A phenylalanine in a loop, flanked by a valine and an aspartate, marks this site on the antitoxin VbhA domain-containing protein from Mesorhizobium. An 81-residue minibinder meets that loop and the neighbouring surface with its first and third helices.

Target sequence: MPIRRKAEDSGVFDATEVALLNRVFDRLKVAGQSEHERETIASRILANYMAGVVDEDELVSVSKQALGR

Starting binder: SRERREIRRKFKKIIFFANLNLGRVKDAGLKKQLEELKKASEAVLHIIETQPLNKAIYKVLNIIYEEYKSALLSLAVKVDQ

The two are predicted to dock like this:
């Protein structure tokens, strides 16, 4: 489930936020990932973003790891 | 008003993130805590949508937002374990 479509439909995130989150998500996708794995990645990206990490490269880097690291 | 729009978006972000984690969680205790946080956030959002708000109330709402955000992030860590 693409994070962009869900975030856009909610009206919660503005276009700049949606574009950033989707670029980070696309950079972390790997072929053959399950829906569960993609949801895990989406949750990590959003958690780090809400915690204040707003730089695209930093978000990609920190979101490769389980939360709490 | 700009303040109302901003605080509304903050609580909607909590609800959005809670829903994302509810779709992933298997542990019944974590699920219950996420559901309770979501319901609390929905109740706050209802107040934001229906009540007159002043500067003092916005300050309180932002404190509540930070507390709910902290709780949500802590739950997200546990879901990710």
């Amino acid at each position: 489930m693409p994070i962009r479509r869900k975030a856009e439909d909610s009206g919660v995130f503005d276009a700049t936020e949606v574009a950033l989150l989707n670029r980070v998500f696309d950079r972390l996708k790997v072929a053959g990932q399950s829906e569960h794995e993609r949801e895990t990645i989406a949750s990590r990206i959003l958690a780090n973003y809400m915690a204040g990490v707003v730089d695209e490269d930093e978000l990609v880097s920190v979101s490769k790891q389980a939360l709490g690291r | 008003s700009r303040e109302r729009r901003e605080i509304r978006r903050k609580f909607k972000k909590i609800i959005f993130f809670a829903n994302l984690n509810l779709g992933r969680v298997k542990d019944a205790g974590l699920k219950k805590q996420l559901e309770e946080l979501k319901k609390a956030s929905e109740a706050v959002l209802h107040i934001i949508e229906t009540q007159p708000l002043n500067k003092a109330i916005y300050k309180v709402l932002n404190i509540i937002y930070e507390e709910y955000k902290s709780a949500l992030l802590s739950l997200a860590v546990k879901v990710d374990q």

Every structure and every effect on binding here comes from computation rather than experiment. Mutations are always in the binder, and each design is built from and compared with the best so far, called the incumbent.

Binder D80, in helix 3, forms a salt bridge with target R44, touches A66 and L67, and hydrogen bonds to the L67 backbone. What does D80P do to binding?

Prediction: Nothing notable; computed binding holds steady, and the starting design remains the incumbent. Proline makes no lasting contact, but binder Q81 now hydrogen bonds to target R44 and touches A66, which may compensate.

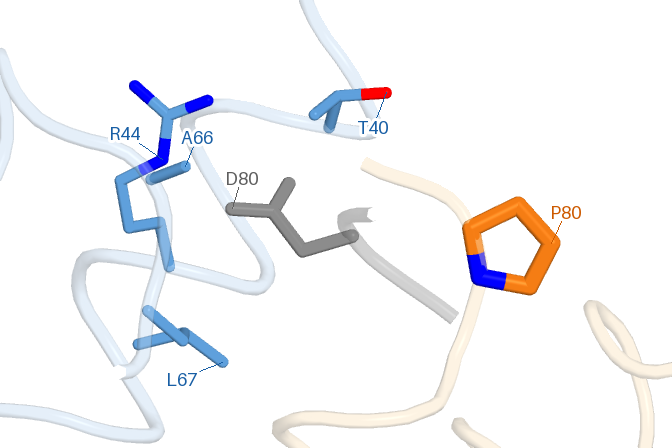
D80P, with the old side chain in gray, the new one in orange, and target T40, R44, A66 and L67 in blue. Dashes in these pictures mark polar contacts in a single prediction; a bond that most other predictions lack is treated as absent in the text.

Binder L20, in helix 1, rests against target S43. Does L20M represent an improvement?

Prediction: Yes, modelled binding improves, and this design becomes the incumbent. Methionine keeps target S43 and adds I3 and L46, suggesting that its longer, flexible chain reaches nonpolar surface that leucine misses.

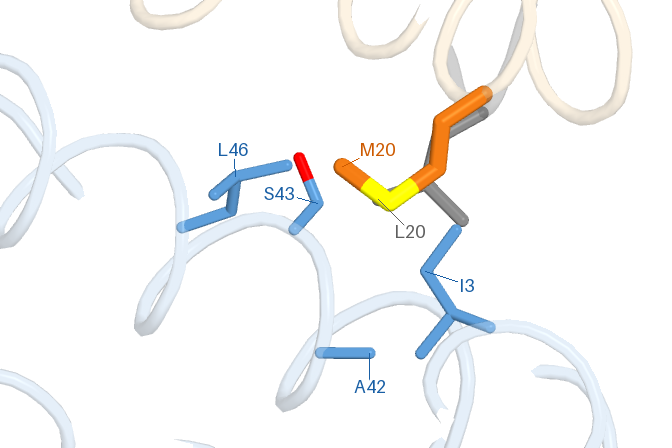
L20M beside target I3, A42, S43 and L46.

Binder F16, in helix 1, lies among target I3, K6, A7, F13 and L46. Claim: F16N binds better than the incumbent. Agree or disagree?

Prediction: Disagree; it is expected to bind far worse. Asparagine touches only target K6, the binder shifts, and its M20 loses target I3. A small polar amide probably cannot fill the space the ring leaves.

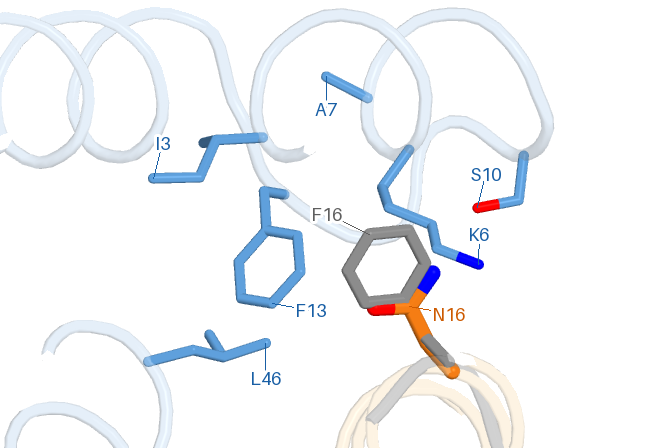
F16N among target I3, K6, A7, F13 and L46.

If you try F16M, replacing the same ring with a flexible nonpolar chain, what outcome do you anticipate?

Prediction: A decline in computed binding. Methionine retains only target F13. Hydrophobicity alone seems insufficient where a broad, flat ring can meet several residues at once.

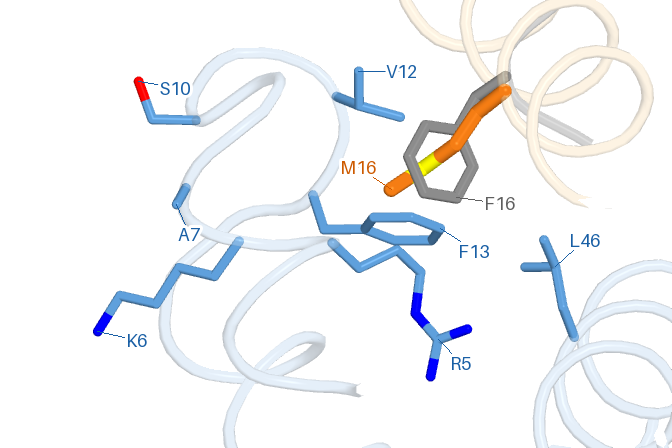
F16M near target K6, A7, F13 and L46.

Binder I14, in helix 1, only grazes target M50. In which direction, if any, does I14M move binding?

Prediction: Downward; modelled binding deteriorates. Methionine likewise just brushes target M50, so the contacts do not explain the loss.

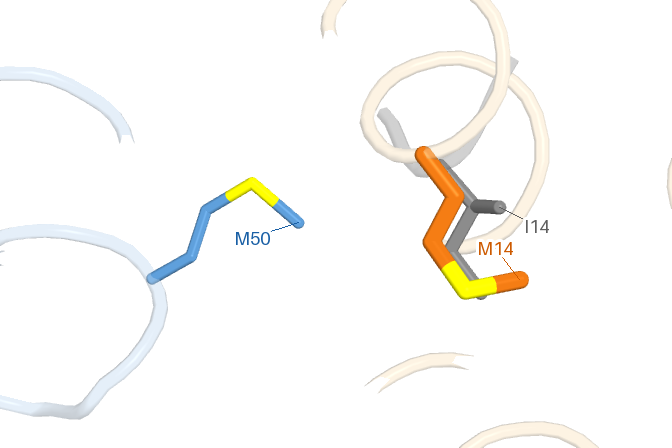
I14M beside target M50.

Binder F16 occupies the patch around target F13, while binder R24, further along helix 1, hydrogen bonds to target T40 and touches S43. Does F16K with R24K leave affinity intact?

Prediction: No, predicted affinity drops sharply, and no reliable bound arrangement emerges. Putting a charge in place of the ring is a plausible cause, although the two mutations cannot be separated here.

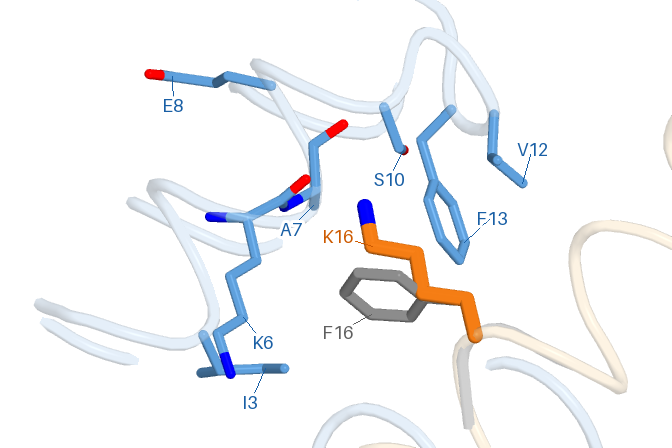
F16K laid onto the earlier design's pose, near target I3, K6, A7 and F13.

In helix 1, binder F17 contacts target S43, L46, A47 and M50, while binder A18 has no consistent partner. What does F17L with A18I do to binding?

Prediction: The pair strengthens computed binding and joins M20 in the incumbent. Leucine keeps target L46, A47 and M50, isoleucine finds no steady partner, and binder K13 gains target M50. Leucine may fit this nonpolar patch more comfortably, but this design alone cannot credit either mutation.

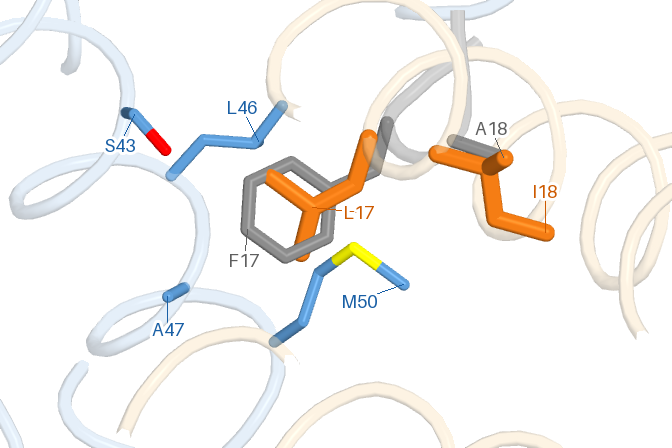
F17L and A18I with target S43, L46, A47 and M50.

In this incumbent, binder M20 lies against target A42, S43 and L46. Is M20I an improvement?

Prediction: Yes, a modelled improvement, and I20 is carried forward. Isoleucine trades those partners for target I3, while binder R24 gains target E39 and loses S43. One well-fitted hydrophobic contact may be worth more than a flexible chain's wider reach.

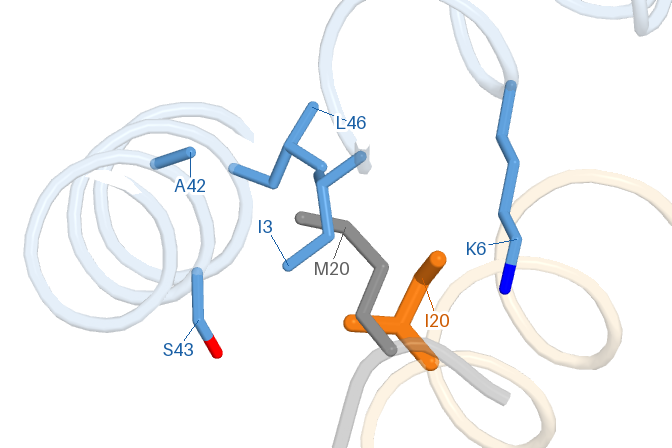
M20I among target I3, A42, S43 and L46.

Binder I20 now leans on target I3. Claim: I20E is a better binder than the incumbent. Agree or disagree?

Prediction: Disagree; predicted binding is far worse, and the binder cannot be placed with confidence. A carboxylate is costly to remove from water and is probably a poor partner for the hydrocarbon side chain of target I3.

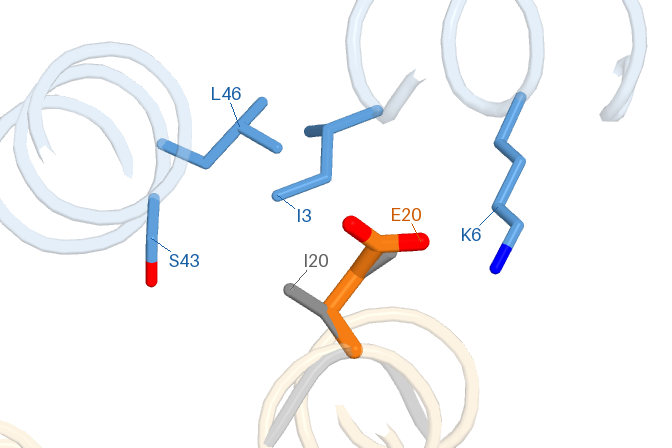
I20E laid onto the earlier design's pose, beside target I3, K6, S43 and L46.

Binder K12, in helix 1, touches V12 in the target's loop. What do you anticipate from K12A?

Prediction: A large decline in computed binding. Alanine still touches target V12, and binder N21 and K69 even gain hydrogen bonds to the target. The contacts leave this result unexplained.

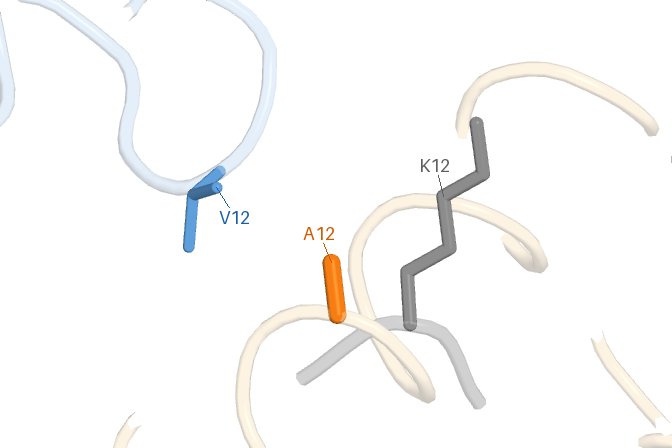
K12A beside target V12.

Binder D80 still pairs with target R44 and hydrogen bonds to the L67 backbone. Which way, if any, does D80K move binding?

Prediction: Steeply downward in the model. Lysine places a positive charge close to target R44, and several contacts elsewhere disappear, including that of binder V77 with target L67. Turning attraction into repulsion likely unsettles this end of helix 3.

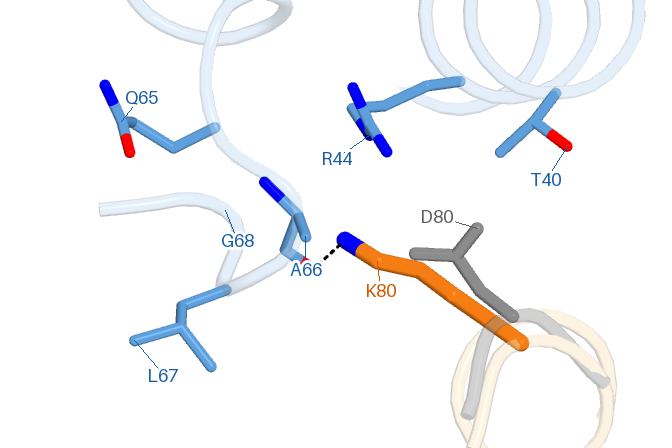
D80K near target R44, A66, L67 and G68.

Binder I20 touches target I3, and binder R24 lies along target E39 and T40, hydrogen bonding to the latter. Does I20V with R24Y leave affinity intact?

Prediction: No, expected affinity falls a long way. Valine touches target I3 and S43, while tyrosine meets target H36, T40 and S43 and hydrogen bonds to S43 instead of T40. Either the smaller side chain at 20 or the loss of arginine could be responsible.

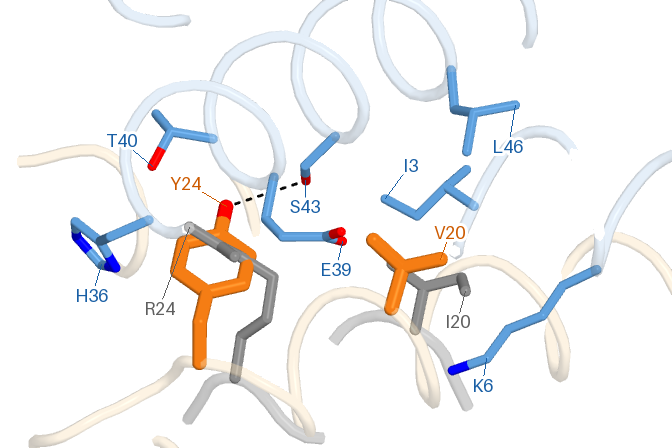
I20V and R24Y with target I3, H36, E39, T40 and S43.

I20L restores the starting residue in place of the isoleucine that meets target I3. What does it do to binding?

Prediction: It greatly weakens modelled binding. Leucine settles against target A42 and S43 and misses I3, which binder F16 picks up. Since leucine and isoleucine are isomers, shape is the likely explanation, with branching near the backbone perhaps directing isoleucine toward target I3.

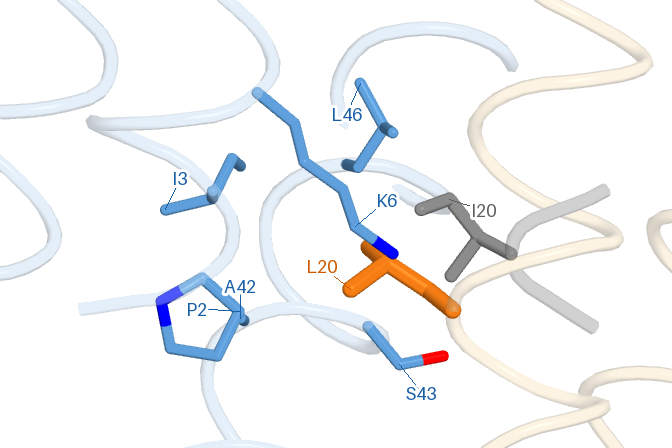
I20L among target I3, A42, S43 and L46.

Binder L17 sits on target L46, A47 and M50. Does the reversion L17F represent an improvement?

Prediction: No, a predicted regression. The ring keeps those partners and adds target S43, but packing loosens between binder R24 and target T40, and between binder D80 and target R44. Its bulk may disturb the wider fit. Because binder I18 stays, this comparison supports leucine at 17 in its own right.

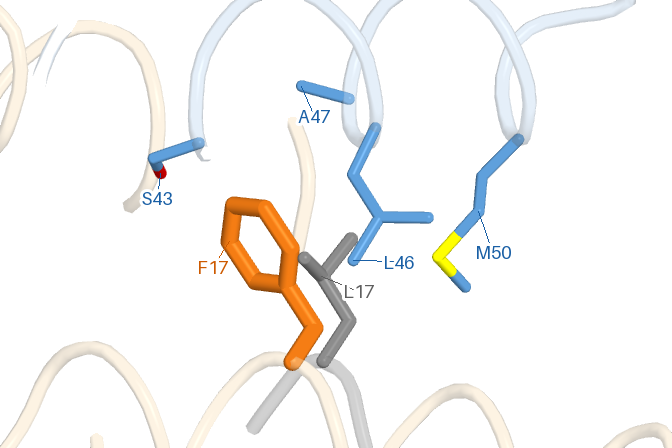
L17F against target S43, L46, A47 and M50.

D80L puts a nonpolar side chain where aspartate engages target R44 and L67. Claim: this design binds better than the incumbent. Agree or disagree?

Prediction: Disagree; it is computed to bind worse. Leucine touches target R44 but supplies neither the salt bridge nor the hydrogen bond to L67. Those losses probably matter because binder Q81 does not step in, as it does with proline at 80.

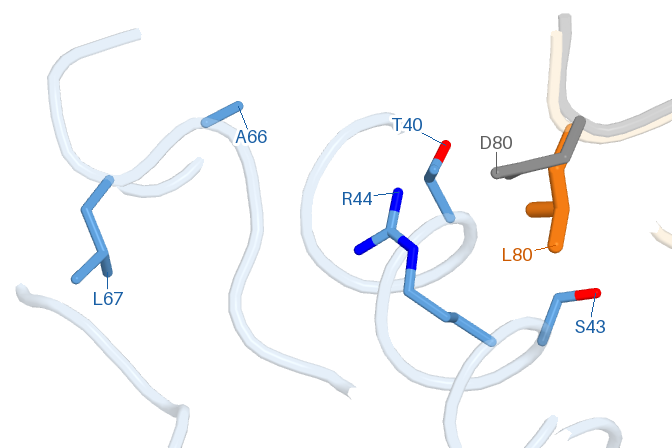
D80L near target R44, A66 and L67.

Binder F16 now contacts target K6, A7, S10, F13 and L46, with binder I20 on target I3 a helical turn away. What outcome do you anticipate from F16Y with I20R?

Prediction: A severe decline in modelled binding, with no dependable placement on the target. Both mutations add polarity to a largely nonpolar patch, a likely cause, but the effect of tyrosine alone remains unknown.

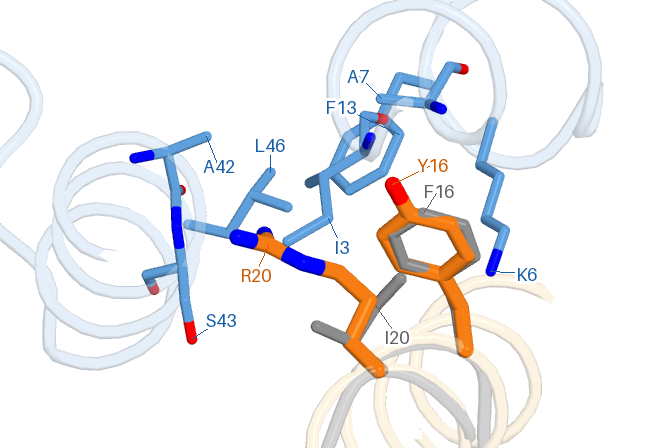
F16Y and I20R laid onto the earlier design's pose, near target I3, K6, F13, S43 and L46.

Binder R9, in helix 1, forms salt bridges with target D14 and E17 and a hydrogen bond to the V12 backbone. In which direction, if any, does R9K move binding?

Prediction: Neither; computed binding is about equal, and the incumbent keeps R9. Lysine loses the hydrogen bond but preserves both salt bridges, suggesting that positive charge is the main requirement.

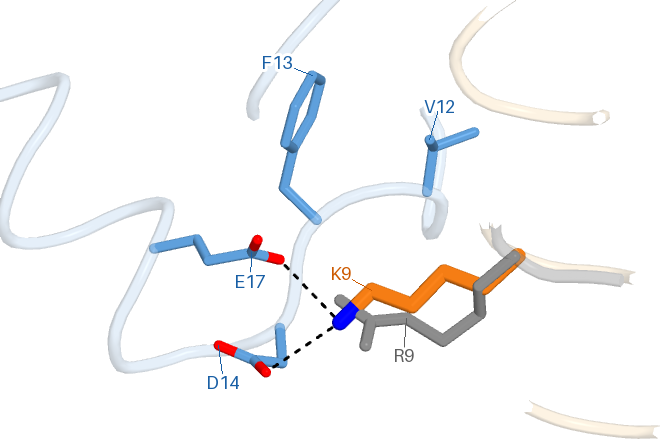
R9K beside target V12, F13, D14 and E17.

R9V places a short, uncharged side chain where arginine meets those same target residues. Does it leave affinity intact?

Prediction: No, predicted affinity drops. Valine merely skims target V12, and both salt bridges vanish. Together with the lysine result, this points to charge pairing as the useful contribution of position 9.

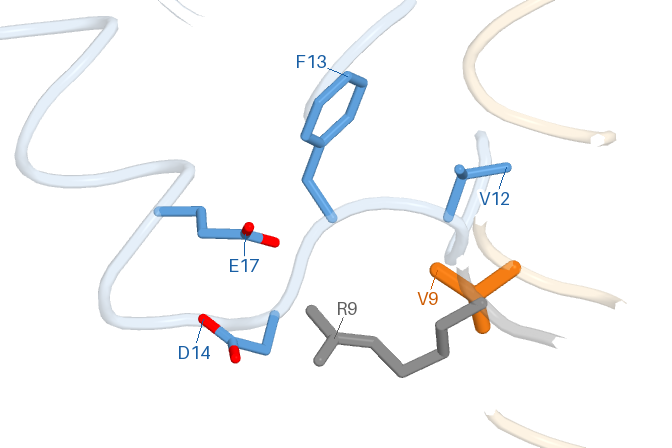
R9V beside target V12, F13, D14 and E17.

Binder K13, in helix 1, runs across target V12, F13 and M50 and forms a salt bridge with target E17. What does K13F do to binding?

Prediction: It severely weakens computed binding. The binder moves on the target, and the new ring holds no stable contact. Lysine seems suited to both jobs here, laying its hydrocarbon stem on nonpolar surface while its charged tip meets the acid.

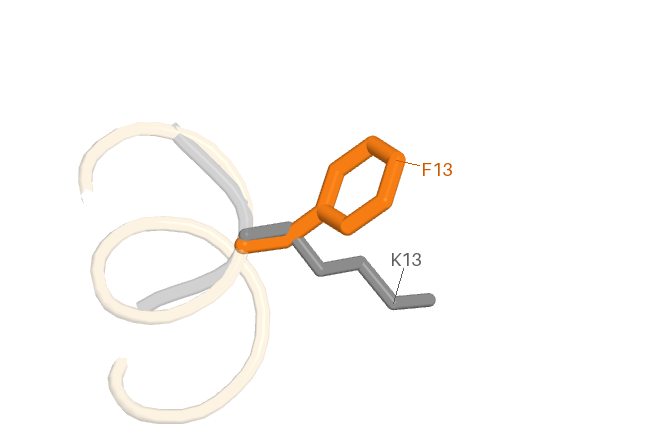
K13F, with the old binder laid onto the new pose and no target residue close enough to draw.

The best design overall carries F17L, A18I and L20I, the last reached by way of methionine. It is predicted to bind far better than the starting design, and its interface is modelled with confidence.

Final binder: SRERREIRRKFKKIIFLININLGRVKDAGLKKQLEELKKASEAVLHIIETQPLNKAIYKVLNIIYEEYKSALLSLAVKVDQ

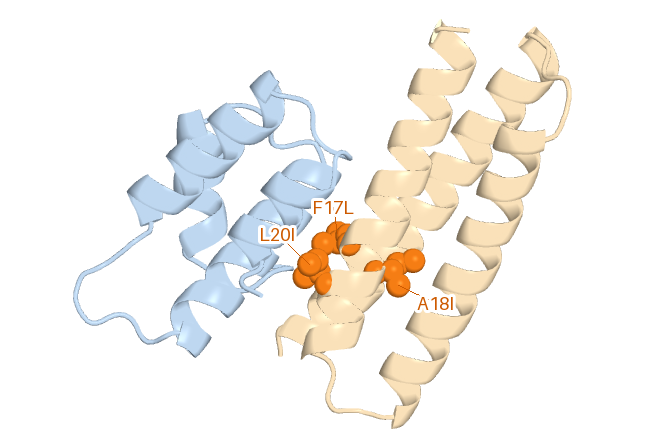
The final complex, with the target in pale blue, the binder in pale orange and the side chains that differ from the start as orange spheres.

Against this target, the predictions favor a closely fitted nonpolar core on binder helix 1: phenylalanine at 16 beside target F13, leucine at 17 on target L46, A47 and M50, and isoleucine at 20 against target I3. Next to it they favor a positive residue at 9 for target D14 and E17, and lysine at 13 for both packing and charge. Binder K12 and I14 are worth keeping although their contacts do not show why. Binder I18 and R24 are present in the best design, but neither position is tested alone.

On helix 3, binder L73 covers target A47, M50 and A51, and binder V77 meets target L67 and G68, though neither is varied. Aspartate at 80 suits target R44, with proline tolerated in the starting design. The predictions argue against charge or polarity in the core, removing the ring at 16, leucine at 20, phenylalanine at 13 or 17, and a positive charge facing target R44.